The surface that this antibody Fv covers on its target, a YCII-related domain-containing protein from Hyphomicrobiales, combines a helical stretch rich in charged side chains with a more nonpolar patch bordered by proline-containing loops. Every complex described here is a model, and every binding outcome is predicted from such models rather than measured.

Target sequence: MAGNDGPRETTAPTIFHCRLIPPRPDFAFTLTEEERELMGRHADYLRGKLAEGTMILAGPVADPAGPWGLLILRVGSEAEARAVTDGDPVSNSGRGFRYEILPLISAIL

Starting design: VH: EVQLQQSGAELVKPGASVKLSCTASGFTLTFYELHWVKQRPEQGLEWIGRINFYNGKTKYDPKFQGKATITADTSSNSAYLQLSSLTSEDTAVYYCSRMLPLIYEDYWGQGTLVTVSA VL: DIQMTQSPSSLSASLGGKVTITCKASQDVKKFVAWYQHKPGKGPRLLIHYTKSLQPGIPSRFSGSGSGRDYSFSISNLEPEDIATYYCLQDRSLYTFGGGTKLEIK

Structure prediction before any mutation:
Amino acid sequence: MAGNDGPRETTAPTIFHCRLIPPRPDFAFTLTEEERELMGRHADYLRGKLAEGTMILAGPVADPAGPWGLLILRVGSEAEARAVTDGDPVSNSGRGFRYEILPLISAIL
Amino acid sequence: EVQLQQSGAELVKPGASVKLSCTASGFTLTFYELHWVKQRPEQGLEWIGRINFYNGKTKYDPKFQGKATITADTSSNSAYLQLSSLTSEDTAVYYCSRMLPLIYEDYWGQGTLVTVSA
Amino acid sequence: DIQMTQSPSSLSASLGGKVTITCKASQDVKKFVAWYQHKPGKGPRLLIHYTKSLQPGIPSRFSGSGSGRDYSFSISNLEPEDIATYYCLQDRSLYTFGGGTKLEIK
């Protein structure tokens, strides 16, 4: 009757809002040479996640208090979302970047 | 849709000045840098300078200091390139561009032809 | 201050073929090199930034490589829409375009 009784039941969120907080509010406009190199590696990392289907989109948010990075991830758990953000070169740079991760309650895609 | 719409072609005399405009639609310039690029006939592209809309600061290629002045008007979502003391060397197509943004997307205007002729 | 010497100034190649364009910087540009496509009557289009990072929507048949002062850009499986002039750009210190390479397909 129901054509889909075989899959494992999962209620875990699969879409995560990730906010990349830069080390300072004017970061986007005051990049040092080293920071520009880092942001290049960051961009390459995110493009890889986009190509894998792990990331749905990313972009800088035009916040009056200073731009910050948005990532929308599609992964199977918060632990997987954390693994993705921990793998970002910015997270391993020691420069004060921070990710905040929150699941979406629901998504319209 | 993000677009940069440039003002129309200009025919001007040597020694005069001209002011070109570039208007953004689909986004607000406040959080961006806008660049101006020159292309002379039979020549490649030359970067002129840029303005940072967040802090109002400009930078120029040294070859264009004194020649070019870049300004912005956030209320009209526009940037301007003024070229002074025009000579035949200023005959070119001038592009505005949102070059190399934070996530390396860029957009270019359609170009404005300036012809300096006696 | 930083110069970009682009070679060759023009190319002619067959459909389906491969071409390679080079740029040499006057000093180390630390991989801050981009590649642009420019067609008459249109604004330039960014293809590659930071040496090898493709822009969204740019096919993988476009590629870049290099380090230090020496950079390369290649197009494989050439298509008719690839007829254009291509430019390198350094953005380590201010912005400097290479002289351009006009690509024709015969």

Binder residues are marked HC (heavy chain) or LC (light chain), and unmarked residues belong to the target. Numbering is sequential along each chain. At the start, HC Tyr54 rests against Asp26 and Phe29, HC Phe31 lies along Ala62 to Pro64, and HC Leu102 and HC Ile103 meet Ala28 and Pro60, respectively. On the charged helix, LC Asp91 pairs with Arg36 and LC Arg92 with Glu33.

Step 1 makes the replacement LC Q55E, a probable wash for predicted binding. This CDR-L2 glutamine only grazes Arg47. Glutamate could in principle pair with that arginine, but it forms no lasting target contact, and the starting design is retained.

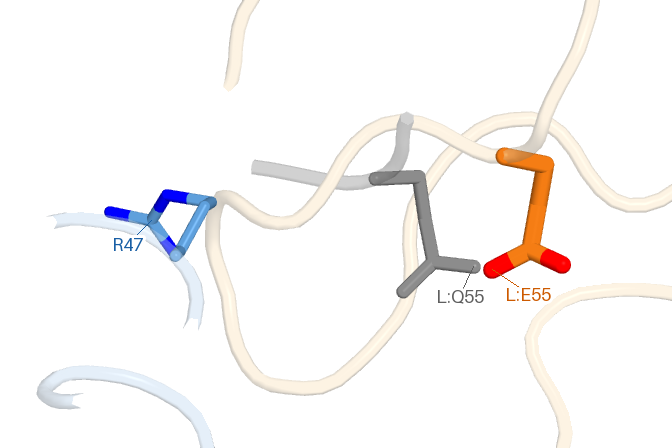
LC Q55E is shown near Arg47, with the old side chain gray, the new one orange and the target blue. These views use one predicted model apiece and draw its polar contacts as dashes; the text goes by what most predictions agree on, which may be fewer bonds.

With LC K30R in step 2, predicted binding goes up. The CDR-L1 lysine only brushes Glu33, whereas arginine forms a salt bridge with Glu37, and HC Pro101 gains contact with Phe29. The charge is unchanged, so the broader guanidinium group probably engages the acidic helix more readily. This becomes the best design so far.

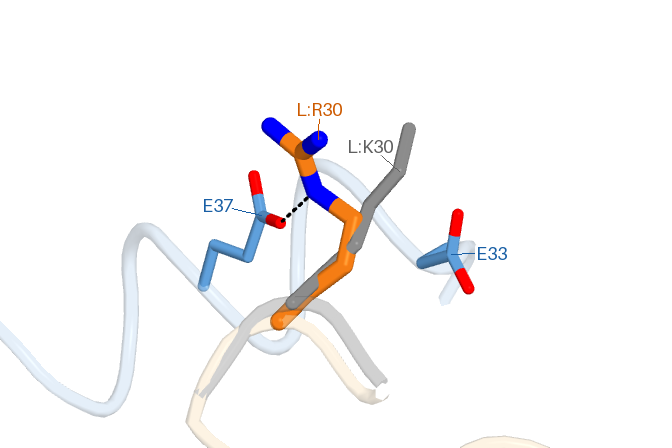
LC K30R is shown with Glu33 and Glu37.

Step 3 combines HC T58I, HC L100F, HC P101A and LC S53T, and their computed effect on binding is favorable. HC positions 58 and 100 have no stable target contact before or after. Alanine at HC 101 gives up the proline's contact with Phe29, and threonine at LC 53 skims Arg47 but no longer Asp44. Meanwhile, HC Ile103 gains packing against Ala28, Phe29 and Pro67. CDR-H3 may settle more closely onto the nonpolar patch, although no single replacement can be credited. All four are carried forward.

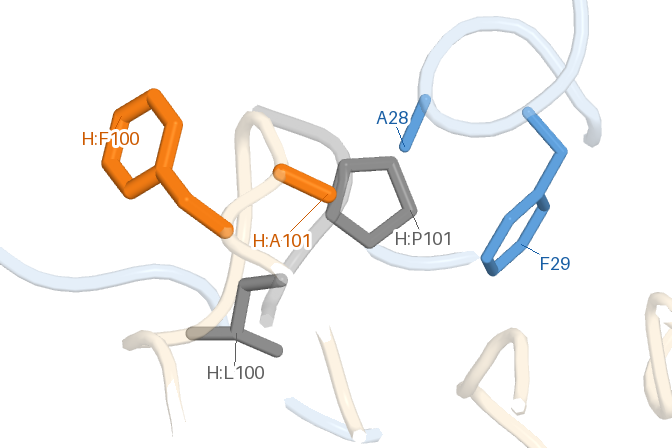
HC P101A and HC L100F are shown with Ala28 and Phe29.

HC F31M, in step 4, is predicted to make little difference. Methionine keeps this CDR-H1 position against Phe29, Ala62 and Asp63 while trading Pro67 for Pro64. In CDR-H3, HC Phe100 gains contacts as HC Leu102 and HC Ile103 lose some. A flexible hydrophobic side chain apparently can stand in for the ring, but the replacement is not adopted.

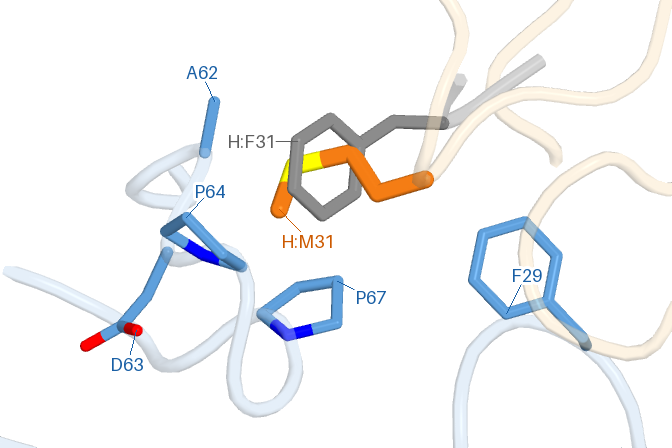
HC F31M is shown with Phe29, Ala62, Asp63, Pro64 and Pro67.

With LC R92W in step 5, modeled binding goes down. Tryptophan at this CDR-L3 position spreads over Glu33, Arg36 and Glu37, with a backbone hydrogen bond to Arg36, but the salt bridge to Glu33 is gone. Wider packing seems a poor exchange for charge pairing here, though heavy-chain contacts also rearrange. Arginine stays.

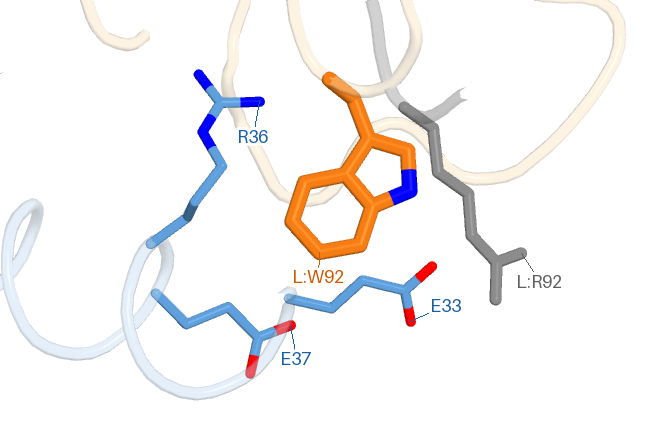
LC R92W is shown with Glu33, Arg36 and Glu37.

In step 6, the predicted effect of LC R92A is detrimental. Alanine scarcely reaches Glu33 or Arg36, and HC Leu102 loses Phe27 and Leu31 as CDR-H3 repacks. Since both a large and a small neutral residue fall short, the missing salt bridge is a plausible common cause. The replacement is dropped.

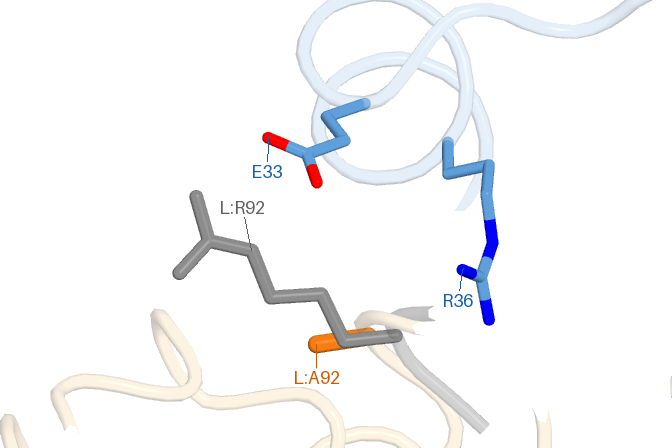
LC R92A is shown with Glu33 and Arg36.

LC F32Y, in step 7, is a probable impairment in the model. The CDR-L1 phenylalanine lies against Glu33 and Arg36. Tyrosine keeps Arg36 and hydrogen-bonds to the Glu37 backbone, but it leaves Glu33, and LC Arg30 loses a salt bridge that it makes with Glu34 in the best design so far. Accommodating the hydroxyl may disturb the neighboring charge pairs. Phenylalanine is kept.

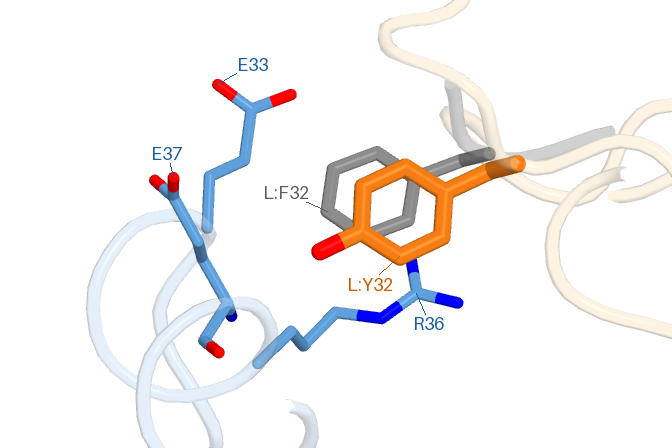
LC F32Y is shown with Glu33, Arg36 and Glu37.

With HC Y54R in step 8, expected binding falls sharply. The CDR-H2 tyrosine covers Asp26 and Phe29, while arginine retains only Phe29 and forms no salt bridge with the aspartate. HC Ile103 also loses Ala28, Phe29 and Pro67, and new light-chain contacts evidently do not compensate. The tyrosine, which is retained, may help seat the heavy chain as a whole.

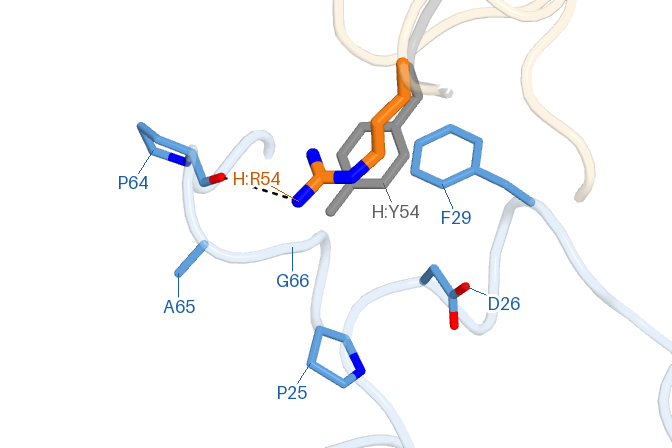
HC Y54R is shown among target residues including Asp26, Phe29 and Pro64.

In step 9, the computed effect of LC D91Y is strongly detrimental. This CDR-L3 position keeps its backbone hydrogen bond to Arg36 but loses the salt bridge to it. LC Arg92 gains a backbone hydrogen bond to the same residue, while HC Leu102 and HC Ile103 shed some packing. Arg36 appears to need a negatively charged partner, and the aspartate stays.

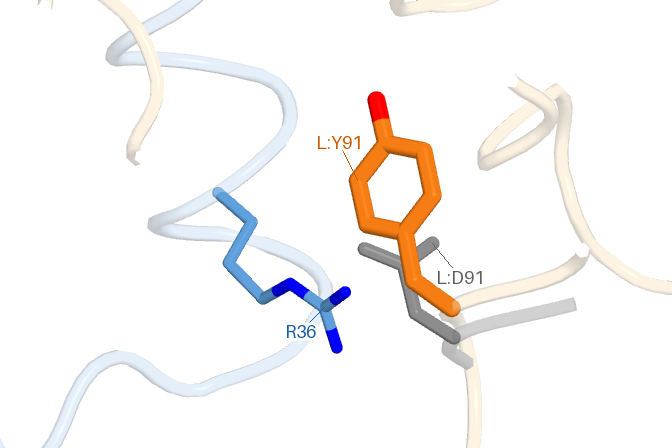
LC D91Y is shown with Arg36.

Step 10 brings together HC N52D, HC Y54T, LC R30H and LC Y50R, a large predicted impairment. Beforehand, HC Asn52 and LC Tyr50 lightly touch Phe29 and Glu37, respectively, HC Tyr54 covers Asp26 and Phe29, and LC Arg30 pairs with Glu33, Glu34 and Glu37. The variant cannot be placed reliably on the target, so its contacts are unknown. Losing both the HC 54 ring and the LC 30 charge is a possible explanation, and the set is discarded.

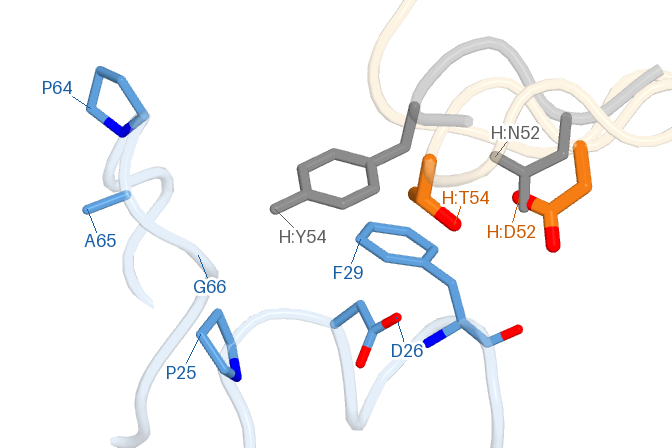
HC Y54T and HC N52D are laid onto the earlier design's pose, near Asp26, Phe29 and Pro64.

With HC Y54K in step 11, predicted binding drops steeply. Lysine touches Phe29 and hydrogen-bonds to the Pro64 backbone, but the Asp26 contact disappears, the binder shifts, and HC Ile103 again loses Ala28, Phe29 and Pro67. As with arginine, a flexible cation seems unable to reproduce the tyrosine's fit. The best design so far is unchanged.

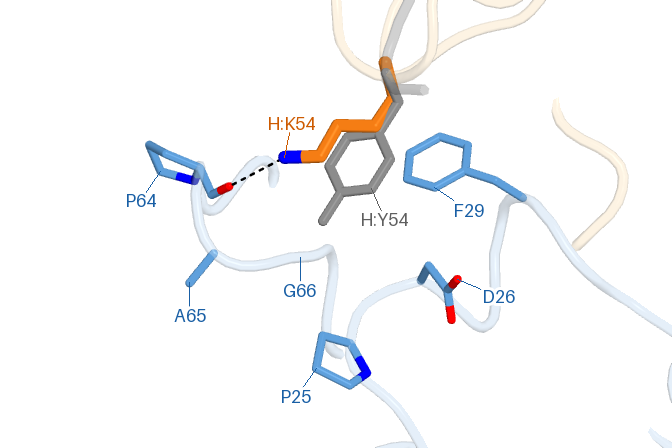
HC Y54K is shown among target residues including Asp26, Phe29 and Pro64.

Step 12 combines HC Y54W, HC L102T, HC I103V and LC D91Y, and the modeled effect is strongly unfavorable. Tryptophan keeps Phe29 but meets Gly66 in place of Asp26. Threonine gives up the leucine's packing against Phe27, Ala28, Leu31 and Met39, and valine contacts Ala43 instead of the isoleucine's patch. The Arg36 salt bridge is also lost. Both parts of the interface probably suffer, but their shares cannot be separated, and none of the replacements is kept.

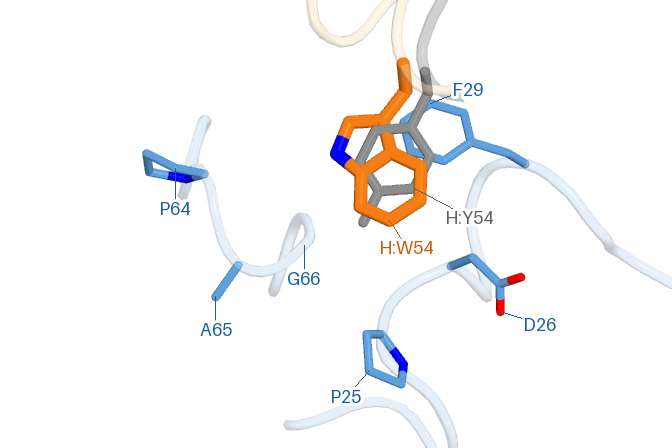
HC Y54W is shown among target residues including Asp26, Phe29 and Gly66.

HC F31D, HC L102I, LC F32L and LC R92G, made together in step 13, amount to a severe predicted impairment. Aspartate at HC 31 holds only Phe29, isoleucine at HC 102 loses Met39, and both light-chain positions let go of Glu33. The binder moves, and the salt bridges from LC Arg30 to Glu37 and from LC Asp91 to Arg36 break. A few new contacts elsewhere apparently cannot offset these losses, and the variant is set aside.

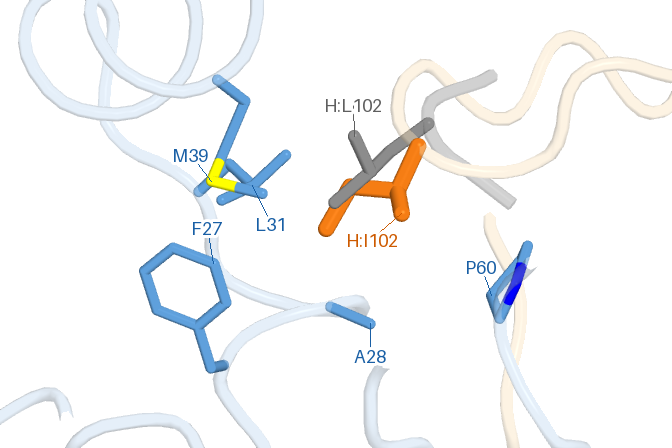
HC L102I is shown with Phe27, Ala28, Leu31, Met39 and Pro60.

With HC Y54R, HC F100L, HC I103D and LC D91Y in step 14, computed binding goes far down. No dependable arrangement of the complex emerges, so new contacts cannot be assigned. HC Phe100 has no stable target contact to lose, but HC I103D puts a charge where isoleucine meets Ala28, Phe29, Pro60 and Pro67. That is plausibly costly, although HC Y54R and LC D91Y each cause a large predicted loss alone. Nothing is carried forward.

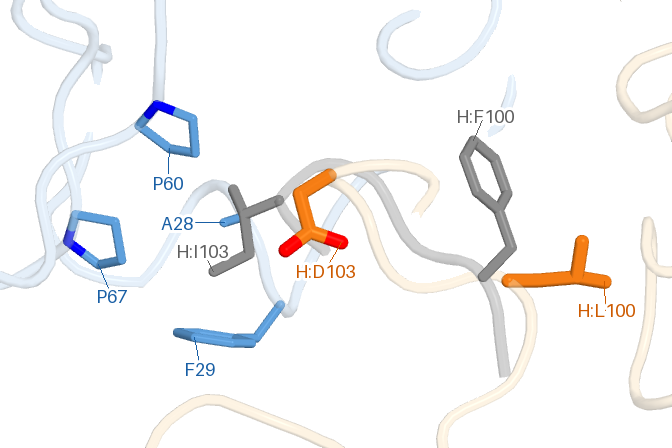
HC I103D and HC F100L are laid onto the earlier design's pose, with Ala28, Phe29, Pro60 and Pro67.

In step 15, the predicted effect of HC E105D is favorable. Neither residue at this CDR-H3 position makes a lasting target contact, so the contacts do not explain the gain. The shorter acidic side chain might influence the loop's shape. This variant becomes the best design so far.

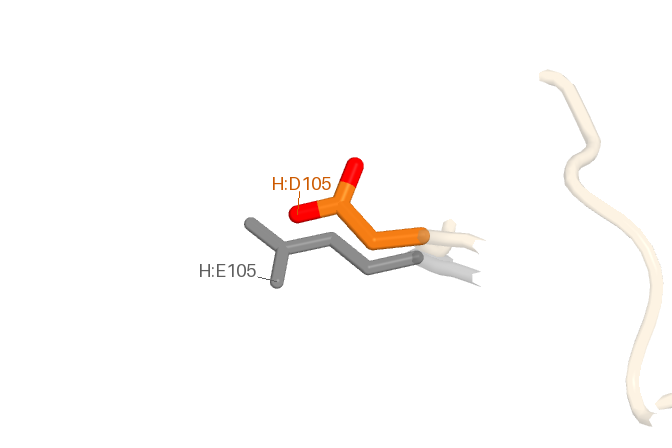
HC E105D is shown with no target residue close enough to be drawn.

Step 16 makes LC D91Y in this new background, a probable impairment of modeled binding. Again the backbone hydrogen bond to Arg36 survives, LC Arg92 adds another, and the salt bridge is lost. CDR-H3 keeps its packing this time, which may explain why the setback is milder than in step 9. The aspartate is retained.

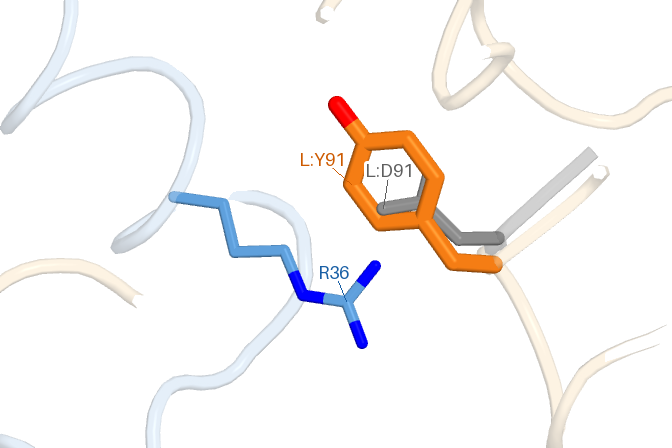
LC D91Y is shown beside Arg36.

The best design overall comes from step 15 and carries HC T58I, HC L100F, HC P101A, HC E105D, LC K30R and LC S53T. It is predicted to bind far better than the starting design, with moderate confidence in the modeled interface.

Final design: VH: EVQLQQSGAELVKPGASVKLSCTASGFTLTFYELHWVKQRPEQGLEWIGRINFYNGKIKYDPKFQGKATITADTSSNSAYLQLSSLTSEDTAVYYCSRMFALIYDDYWGQGTLVTVSA VL: DIQMTQSPSSLSASLGGKVTITCKASQDVRKFVAWYQHKPGKGPRLLIHYTKTLQPGIPSRFSGSGSGRDYSFSISNLEPEDIATYYCLQDRSLYTFGGGTKLEIK

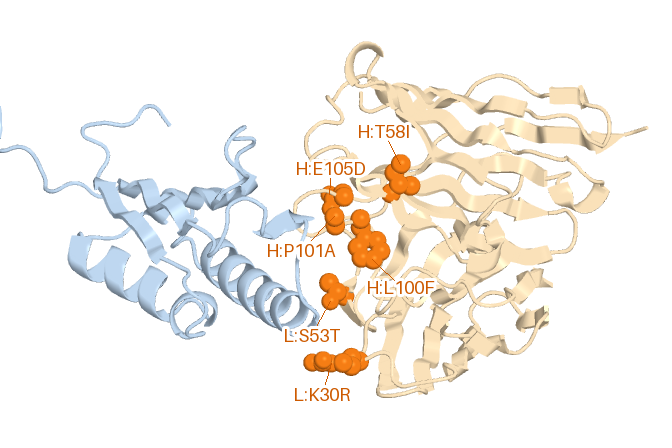
The final complex is shown with the target pale blue, the binder pale orange and the side chains that differ from the start as orange spheres.

Against this target, the predictions favor complementary charges on the helix and close packing on the adjoining patch. The light chain supplies the charges: arginine at LC 30 for Glu33, Glu34 and Glu37, arginine at LC 92 for Glu33, and aspartate at LC 91 for Arg36, with phenylalanine at LC 32 packed alongside. The heavy chain covers the patch with tyrosine at HC 54, phenylalanine or methionine at HC 31, and leucine and isoleucine at HC 102 and HC 103, although the last two are varied only in combinations. The predictions disfavor neutral replacements at LC 91 or LC 92, an added hydroxyl at LC 32 and flexible cations at HC 54, even when these bring new contacts.